The target is a DUF4170 domain-containing protein from Acetobacteraceae.

Target sequence: MPDNSYPQLHFIWGGVFTDASFSTLEPGTEESYGPYHDAKTADRVWNEKARRNIDIANHRLFVISVPRPGGAKAG

Starting nanobody, numbered sequentially along the chain: QVQLQESGGGLVQAGGSLRLSCAASGSSISNWEVGWYRQAPGKQREFVAISLLDATSYAGSVKGRFTISRDNAKNTVYLQMNSLEPEDTAVYYCNVQDPSNDYWGQGTQVTVSA

Here is the predicted structure of the unmutated complex.
Amino acid sequence: MPDNSYPQLHFIWGGVFTDASFSTLEPGTEESYGPYHDAKTADRVWNEKARRNIDIANHRLFVISVPRPGGAKAG
Amino acid sequence: QVQLQESGGGLVQAGGSLRLSCAASGSSISNWEVGWYRQAPGKQREFVAISLLDATSYAGSVKGRFTISRDNAKNTVYLQMNSLEPEDTAVYYCNVQDPSNDYWGQGTQVTVSA
């Protein structure tokens, strides 16, 4: 429950999954983007990438946000 | 936290129509990816329709017969199903994805009789 003062890194990760359980990626389809230092930027890139791939069945991307190493105690 | 509740399923004769609804609560879904998936007995869950921003996509087997839409003021997603066929029989699930989370409804049964 920390305030928004913690530094975060945001990544986009995913690809084409073998079925609609979204548990296993098709080999060779994994993709990632980032890091992004701003959550709004990561969300905007996610929207753009997800929208561009909407015609690819079982394509999914997720934003993964983690505390930045070396920065979590800076606040 | 988003909770999803589907409704509108039922029994219909081939050639008929149904409209499924998925009411979301907890957060606005306006900027999120929304979709419909279905699972027939003994089969894997399969993609039916998806919408994100100004883009939509449909499975080939339903294109031209099904239409996904949403009413952001009601925080609700719809699936209009026309020209129903027995092969459309399945439990239909609403899916909503924010960038970090994936939310699923409990499903609503659609049964299409010959």
């Amino acid at each position: 429950m920390p305030d928004n003062s913690y530094p975060q890194l945001h990544f986009i990760w995913g690809g084409v999954f073998t079925d609609a359980s979204f548990s296993t990626l098709e080999p060779g389809t994994e993709e990632s983007y980032g890091p992004y230092h701003d959550a709004k930027t990561a969300d905007r890139v996610w929207n753009e990438k997800a929208r561009r791939n909407i015609d690819i069945a079982n394509h999914r991307l997720f934003v993964i946000s983690v505390p930045r190493p070396g920065g979590a105690k800076a606040g | 936290q988003v909770q999803l509740q589907e409704s509108g399923g039922g029994l219909v004769q081939a050639g008929g129509s149904l409209r499924l609804s998925c009411a979301a609560s907890g957060s606005s879904i306006s900027n999120w990816e929304v979709g419909w998936y279905r699972q027939a007995p003994g089969k894997q869950r399969e993609f039916v329709a998806i919408s994100l921003l100004d883009a939509t996509s449909y499975a080939g087997s339903v294109k031209g017969r099904f239409t996904i839409s949403r009413d952001n003021a009601k925080n609700t997603v719809y699936l209009q199903m026309n020209s129903l066929e027995p092969e459309d029989t399945a439990v239909y699930y609403c899916n909503v994805q924010d960038p970090s989370n994936d939310y699923w409804g409990q499903g609503t049964q659609v049964t299409v009789s010959a």

All structures and binding effects described here are computed predictions, and none has been measured.

## Design 1: Asp98Thr

The Asp98Thr variant probably binds the target better than the starting nanobody. In the binder's CDR3, Asp98 only grazes target Trp46, whereas Thr98 forms a backbone hydrogen bond to target Arg60. Binder Trp32 comes to rest on Trp46, although binder Tyr37 and Asn95 lose their bonds to Arg60. A neutral side chain may help the loop settle beside the aromatic ring. This becomes the working design.

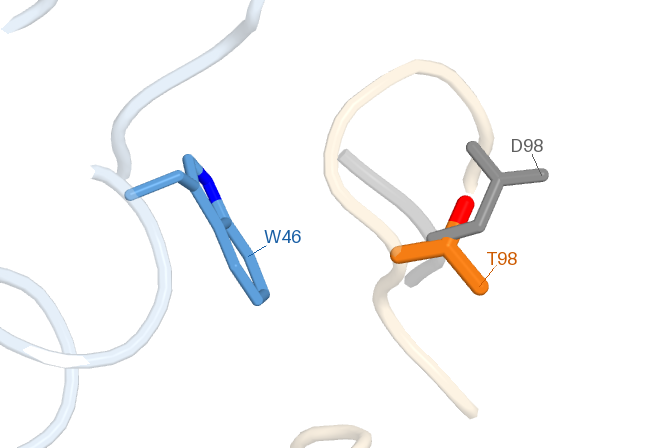
Asp98Thr beside target Trp46, with the old side chain gray, the new one orange and the target's residues blue. Only one of the repeated predictions is pictured each time, with dashes for its possible hydrogen bonds; the description keeps to bonds found in a majority of the models.

## Design 2: Leu52Met

It would seem that Leu52Met leaves predicted affinity about where it was. Leu52, in CDR2, lies against Ala50 and Arg51 of the target's helix. Methionine keeps these contacts and also reaches target Asn47, so a flexible nonpolar chain of similar volume appears to do the same job. The working design retains leucine.

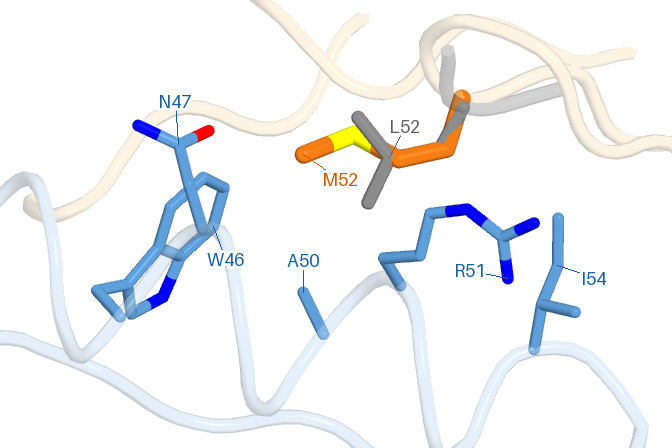
Leu52Met with target Trp46, Asn47, Ala50, Arg51 and Ile54.

## Design 3: Ala55Gly

With Ala55Gly, the binder may well bind the target much as before. Removing this CDR2 methyl group reduces the packing on target Arg51 and Ile54 to a light touch. Binder Tyr37 and Asn95 regain hydrogen bonds to target Arg60 while Thr98 loses its own, and these shifts may offset one another. Alanine stays.

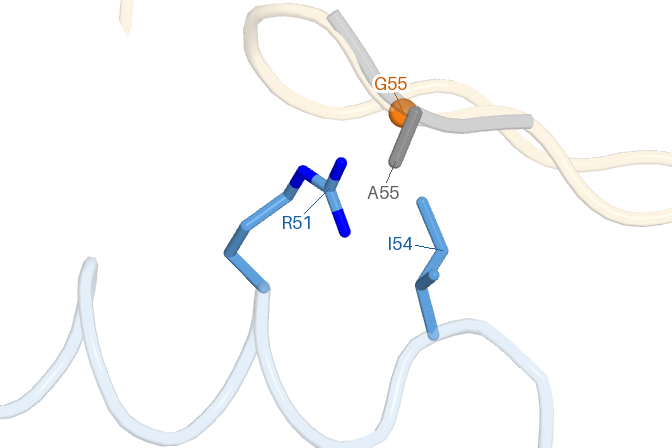
Ala55Gly with target Arg51 and Ile54.

## Design 4: Glu33Asp

Predicted consequence of Glu33Asp: greatly weakened binding. Glu33, in CDR1, makes only marginal contact with target Ala50, yet with aspartate the binder has no reliable modelled placement. The old contact does not explain so large an effect, though a carboxylate held closer to the backbone may be harder to accommodate. The mutation is dropped.

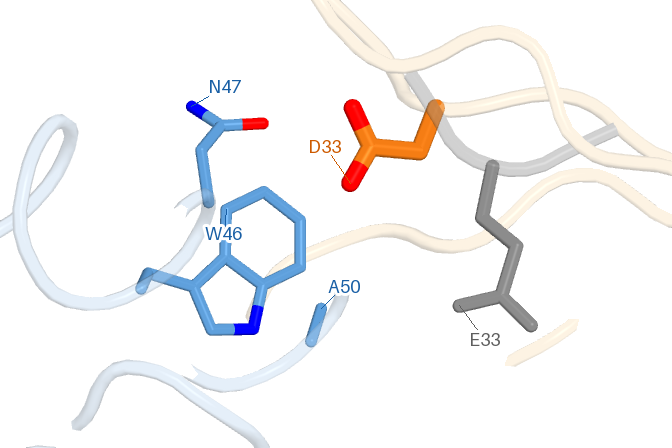
Glu33Asp with target Trp46, Asn47 and Ala50.

## Design 5: Ser100Tyr

The Ser100Tyr variant is thought to be better able to bind the target. Ser100, in CDR3, scarcely reaches target Val63. Tyrosine packs against both Val63 and target Asp43 and hydrogen-bonds to the latter. Its length and polar tip plausibly let it bridge the target's strand and helix, and Tyr100 joins the working design.

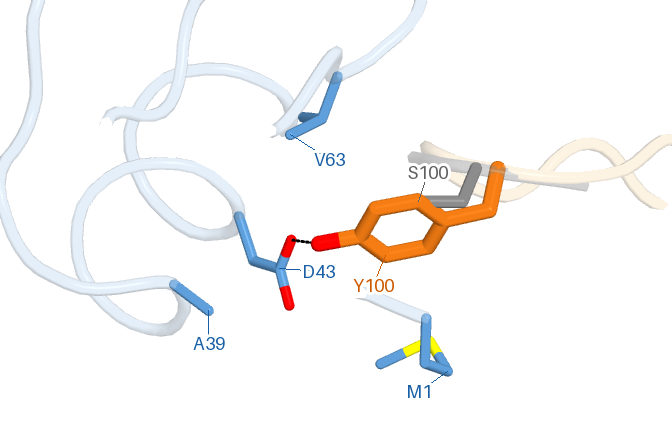
Ser100Tyr with target Met1, Ala39, Asp43 and Val63.

## Design 6: Pro99Leu

The Pro99Leu variant probably binds the target far worse. Pro99, in CDR3, nestles against target Trp46 and Val63, and its backbone hydrogen-bonds to that of Val63. With leucine, the complex cannot be modelled with confidence. Both residues are nonpolar, which suggests that proline's compact ring and restricted backbone are what matter. Proline is kept.

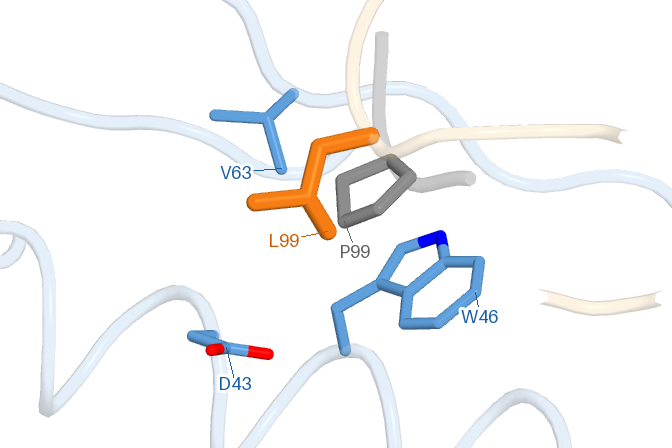
Pro99Leu with target Asp43, Trp46 and Val63.

## Design 7: Gln97Leu

It would seem that Gln97Leu raises predicted affinity. Gln97, in CDR3, rests on target Phe22 and Arg60, while leucine contacts target Trp46, Arg60 and Phe62. A nonpolar group may suit these aromatic surroundings better than an amide does. Binder Trp104 also settles on Phe22 and binder Asn95 bonds to Arg60, although binder Asn31 and Thr98 lose backbone hydrogen bonds. Leu97 is carried forward.

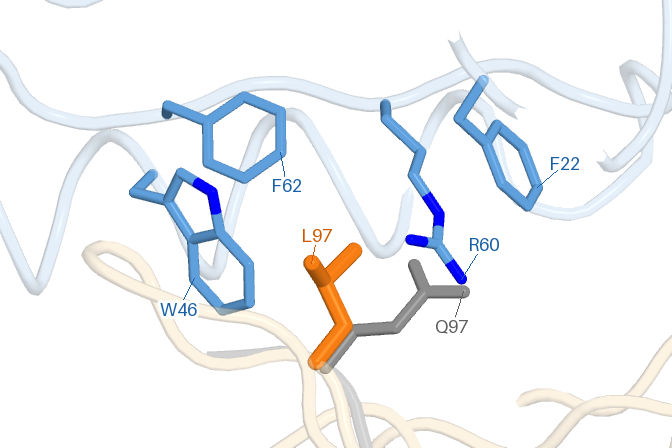
Gln97Leu with target Phe22, Trp46, Arg60 and Phe62.

## Design 8: Asn31Ala

With Asn31Ala, the binder may well bind about as avidly as the working design. Asn31, in CDR1, merely brushes target Trp46 and Asn47, and alanine still brushes Asn47. The amide appears to contribute little, so its removal changes little. Asparagine remains.

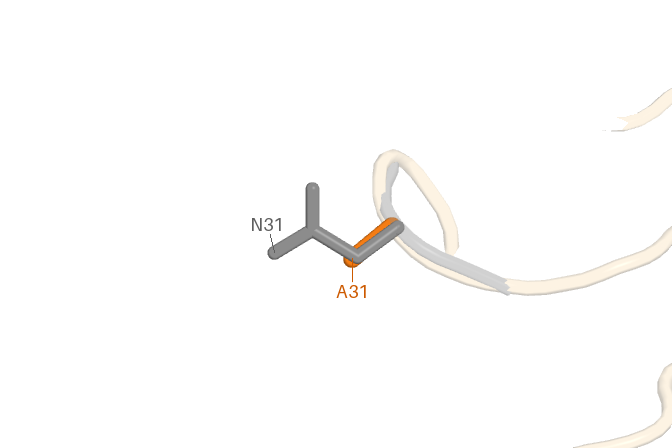
Asn31Ala, with no target residue near enough to be drawn.

## Design 9: Trp32Asp

Predicted consequence of Trp32Asp: essentially preserved binding. Trp32, in CDR1, leans on target Trp46, whereas aspartate makes no lasting contact with the target. Neighboring Asn31 recovers its backbone hydrogen bond to target Asn47. Either this compensates, or the contact between the tryptophans is worth less than their size suggests. The working design is unchanged.

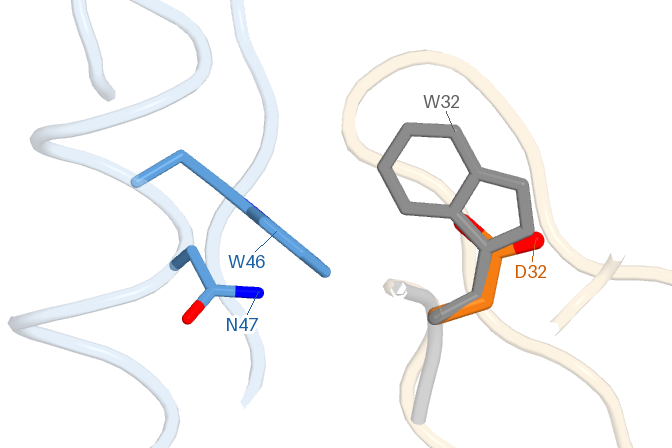
Trp32Asp with target Trp46 and Asn47.

## Design 10: Asp102Glu

The Asp102Glu variant is expected to be less able to bind the target. Asp102, in CDR3, both packs against target Arg60 and forms a salt bridge with it. Glutamate retains the salt bridge but loses the packing. Since the charge is the same, the shorter side chain presumably gives the closer fit, and it is retained.

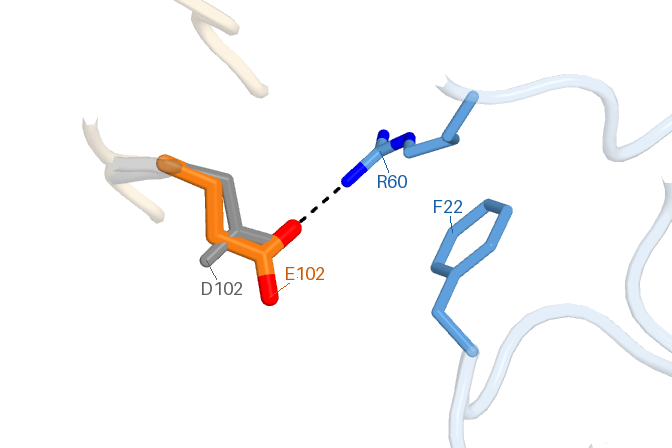
Asp102Glu with target Phe22 and Arg60.

## Design 11: Leu97Arg

The Leu97Arg variant probably binds the target about equally well. Arginine trades leucine's contacts with target Trp46 and Phe62 for target Phe22, and still lies along target Arg60 despite their like charges. Binder Asn31 and Thr98 regain backbone hydrogen bonds, while framework Tyr37 and Gln44 lose contacts. Arginine's hydrocarbon stem may stand in for leucine, so the position need not be strictly nonpolar. Leucine stays.

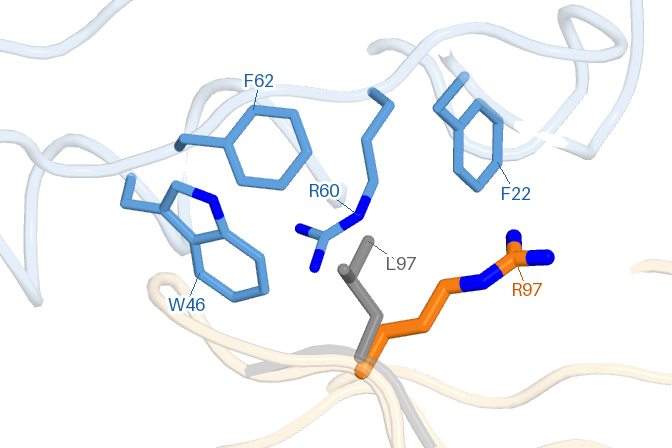
Leu97Arg with target Phe22, Trp46, Arg60 and Phe62.

## Design 12: Asn95Tyr

It would seem that Asn95Tyr leaves predicted affinity much lower. At the base of CDR3, Asn95 hydrogen-bonds to target Arg60, whereas tyrosine only packs against it. Framework Tyr37 and Phe47 find new contacts with target Asn58 and Ala57, and framework Gln44 releases target Asp19. Earlier designs tolerate losing the Asn95 bond, so the ring's bulk is the likelier problem. The mutation is set aside.

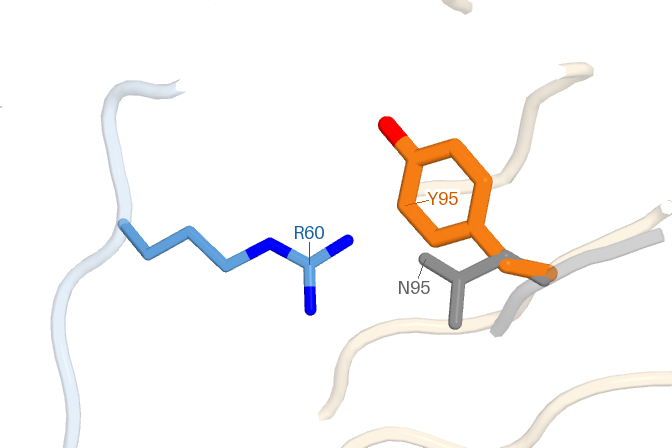
Asn95Tyr with target Arg60.

## Design 13: Leu97Tyr

With Leu97Tyr, the binder may well bind just as before. Tyrosine keeps leucine's contacts with target Trp46, Arg60 and Phe62, and adds packing on target Leu61 and a hydrogen bond to its backbone. Binder Glu33 and Tyr37 also engage Arg60. These additions bring no evident benefit, perhaps because new polar bonds must repay the loss of bound water. The working design keeps Leu97.

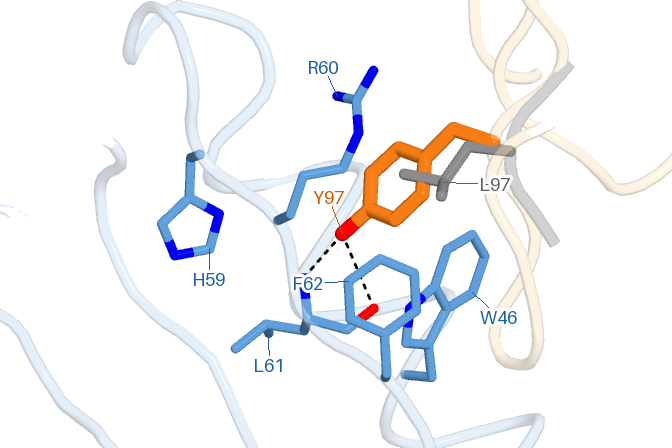
Leu97Tyr with target Trp46, His59, Arg60, Leu61 and Phe62.

## Design 14: Glu33Arg

Predicted consequence of Glu33Arg: strengthened binding. Glu33 here only skims target Trp46. Arginine reaches a target loop, laying its stem on Ile54 and hydrogen-bonding to the backbone of Ala57. Binder Phe47 and Ile50 also close on Ala57, while framework Tyr37, Gln44 and Arg45 give up contacts with target Phe22, Asp19 and Ala20. A long hydrogen-bond donor appears well matched to the loop, and Arg33 enters the working design.

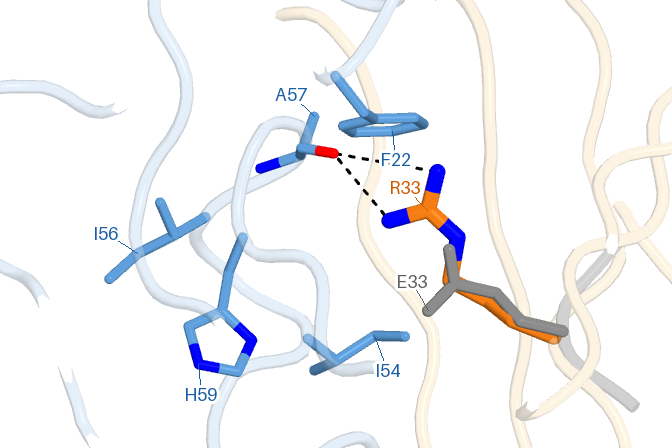
Glu33Arg with target Phe22, Ile54, Ile56, Ala57 and His59.

## Design 15: Thr98Asp

The Thr98Asp variant, which restores the starting residue, is thought to be far less able to bind the target. The backbone bond from Thr98 to target Arg60 gives way to a faint contact with target Trp46. Binder Arg33 also leaves target Ile54 and Ala57 and approaches the like-charged Arg60. Since the Thr98 bond lapses harmlessly in other designs, the larger cost may be this wider rearrangement. Threonine is kept.

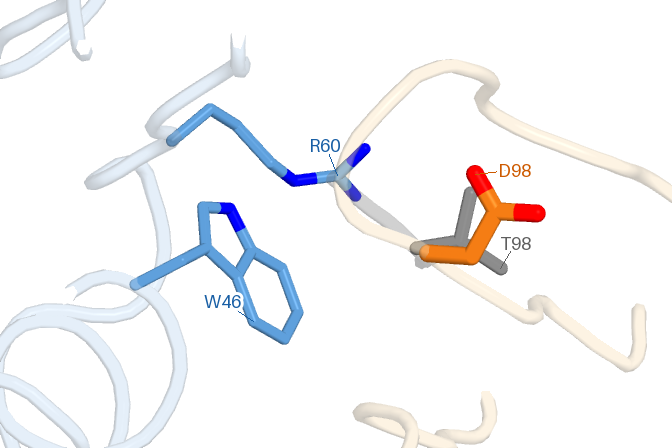
Thr98Asp with target Trp46 and Arg60.

## Design 16: Leu52Tyr

The Leu52Tyr variant probably binds the target much worse. Like leucine, tyrosine contacts target Ala50 and Arg51, and it adds packing on target Ile54 and a hydrogen bond to target Asn47. However, binder Arg33 slips off Ile54 toward target Arg60, and binder Ala55 loses Arg51. Given that methionine is tolerated, the broad, rigid ring likely crowds the site and displaces its neighbors. Leu52 remains.

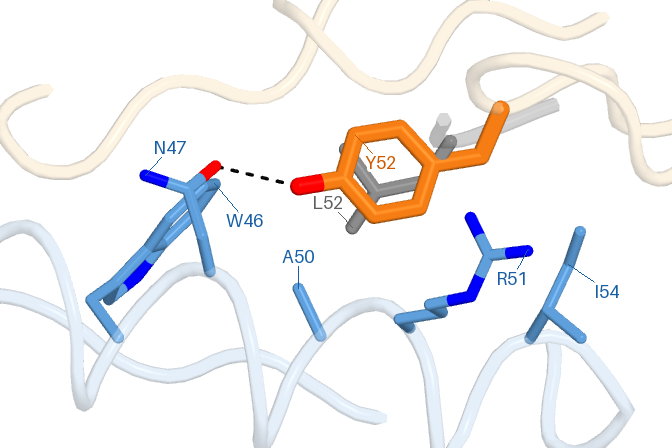
Leu52Tyr with target Trp46, Asn47, Ala50, Arg51 and Ile54.

## Design 17: Arg33Thr

It would seem that Arg33Thr lowers predicted affinity. Threonine loses arginine's hold on target Ile54 and Ala57 and only grazes target Trp46. Binder Phe47 and Ile50 also come away from Ala57. This suggests that arginine offers more than the removal of glutamate's negative charge, with its reach and donor groups also counting. Arginine is retained.

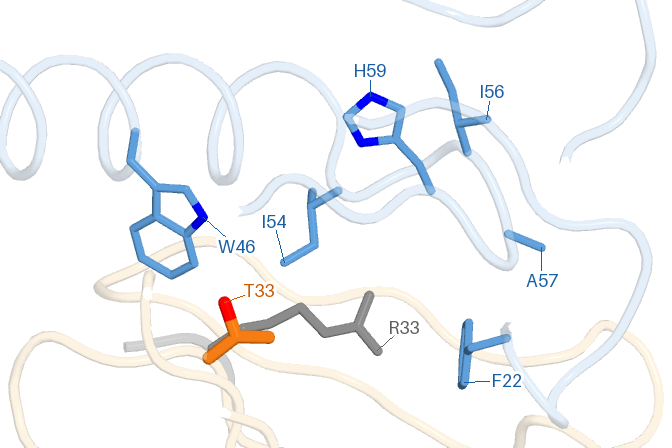
Arg33Thr with target Phe22, Trp46, Ile54, Ile56, Ala57 and His59.

## Design 18: Thr56Val

With Thr56Val, the binder may well bind about as avidly as before. At this CDR2 position, both residues sit at the fringe of target Ile54 and Asp55, so exchanging a hydroxyl for a methyl appears to matter little. Binder Ala55 and Asp102 lose packing on target Arg51 and Phe22, respectively, without evident cost. The mutation is not adopted.

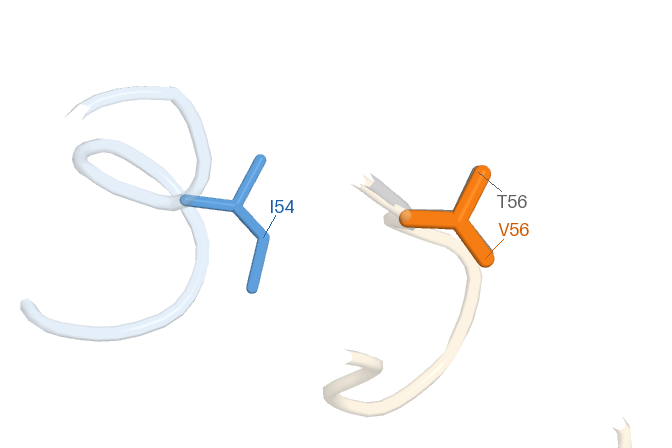
Thr56Val with target Ile54.

## Design 19: Tyr100Arg

Predicted consequence of Tyr100Arg: binding largely unchanged. Arginine replaces tyrosine's hydrogen bond to target Asp43 with a salt bridge and keeps the packing on target Val63. Both side chains combine a long body with a donor at the tip, which may explain why they are interchangeable here. Tyr100 stays.

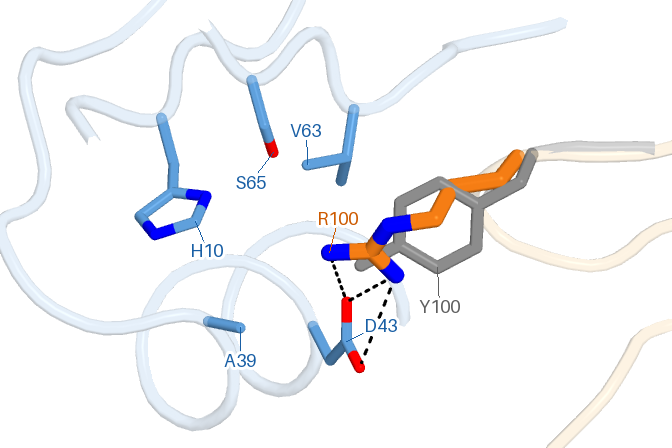
Tyr100Arg with target His10, Ala39, Asp43, Val63 and Ser65.

## The final design

The best design overall is design 14, carrying Glu33Arg + Gln97Leu + Asp98Thr + Ser100Tyr. It is predicted to bind far better than the starting nanobody, and its interface is modelled with confidence.

Final sequence: QVQLQESGGGLVQAGGSLRLSCAASGSSISNWRVGWYRQAPGKQREFVAISLLDATSYAGSVKGRFTISRDNAKNTVYLQMNSLEPEDTAVYYCNVLTPYNDYWGQGTQVTVSA

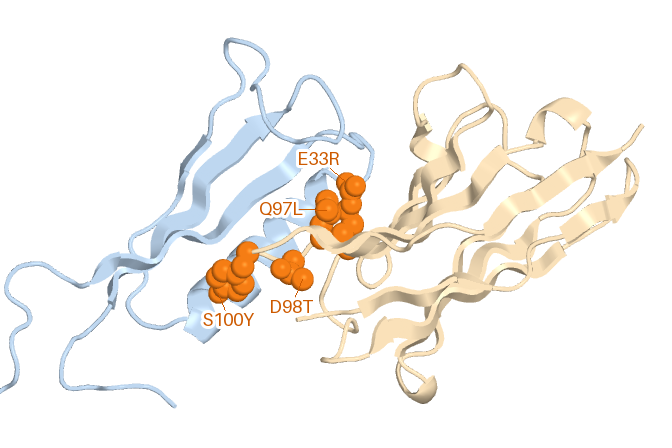
The whole final complex, with the target pale blue, the binder pale orange and the side chains that differ from the start as orange spheres.

## What the target wants from a binder

The predictions favor a CDR3 that follows the target's strand from Arg60 to Val63. Binder Pro99 sits against target Trp46 and Val63, with neutral Thr98 preferred to aspartate beside it. Position 97 suits a side chain with ample hydrocarbon surface: leucine outperforms glutamine, and tyrosine or arginine does about as well as leucine. Position 100 favors a long donor, tyrosine or arginine, that covers Val63 and reaches target Asp43. Around target Arg60, the compact Asn95 and Asp102 are preferred to the larger replacements tried.

On the target's helix and the following loop, the predictions favor leucine or methionine at binder position 52, against Ala50 and Arg51, and arginine at position 33, reaching Ile54 and the Ala57 backbone. The salt bridge from binder Asp54 to target Arg51 is present in both the starting and final designs, but its importance is untested. Binder positions 31, 32, 55 and 56 tolerate the mutations tried.

The changes to avoid, on these predictions, are tyrosine at 52 or 95, leucine at 99, aspartate at 33 or 98, threonine in place of Arg33 and glutamate at 102. Added contacts appear to help only when the side chain fits without dislodging its neighbors.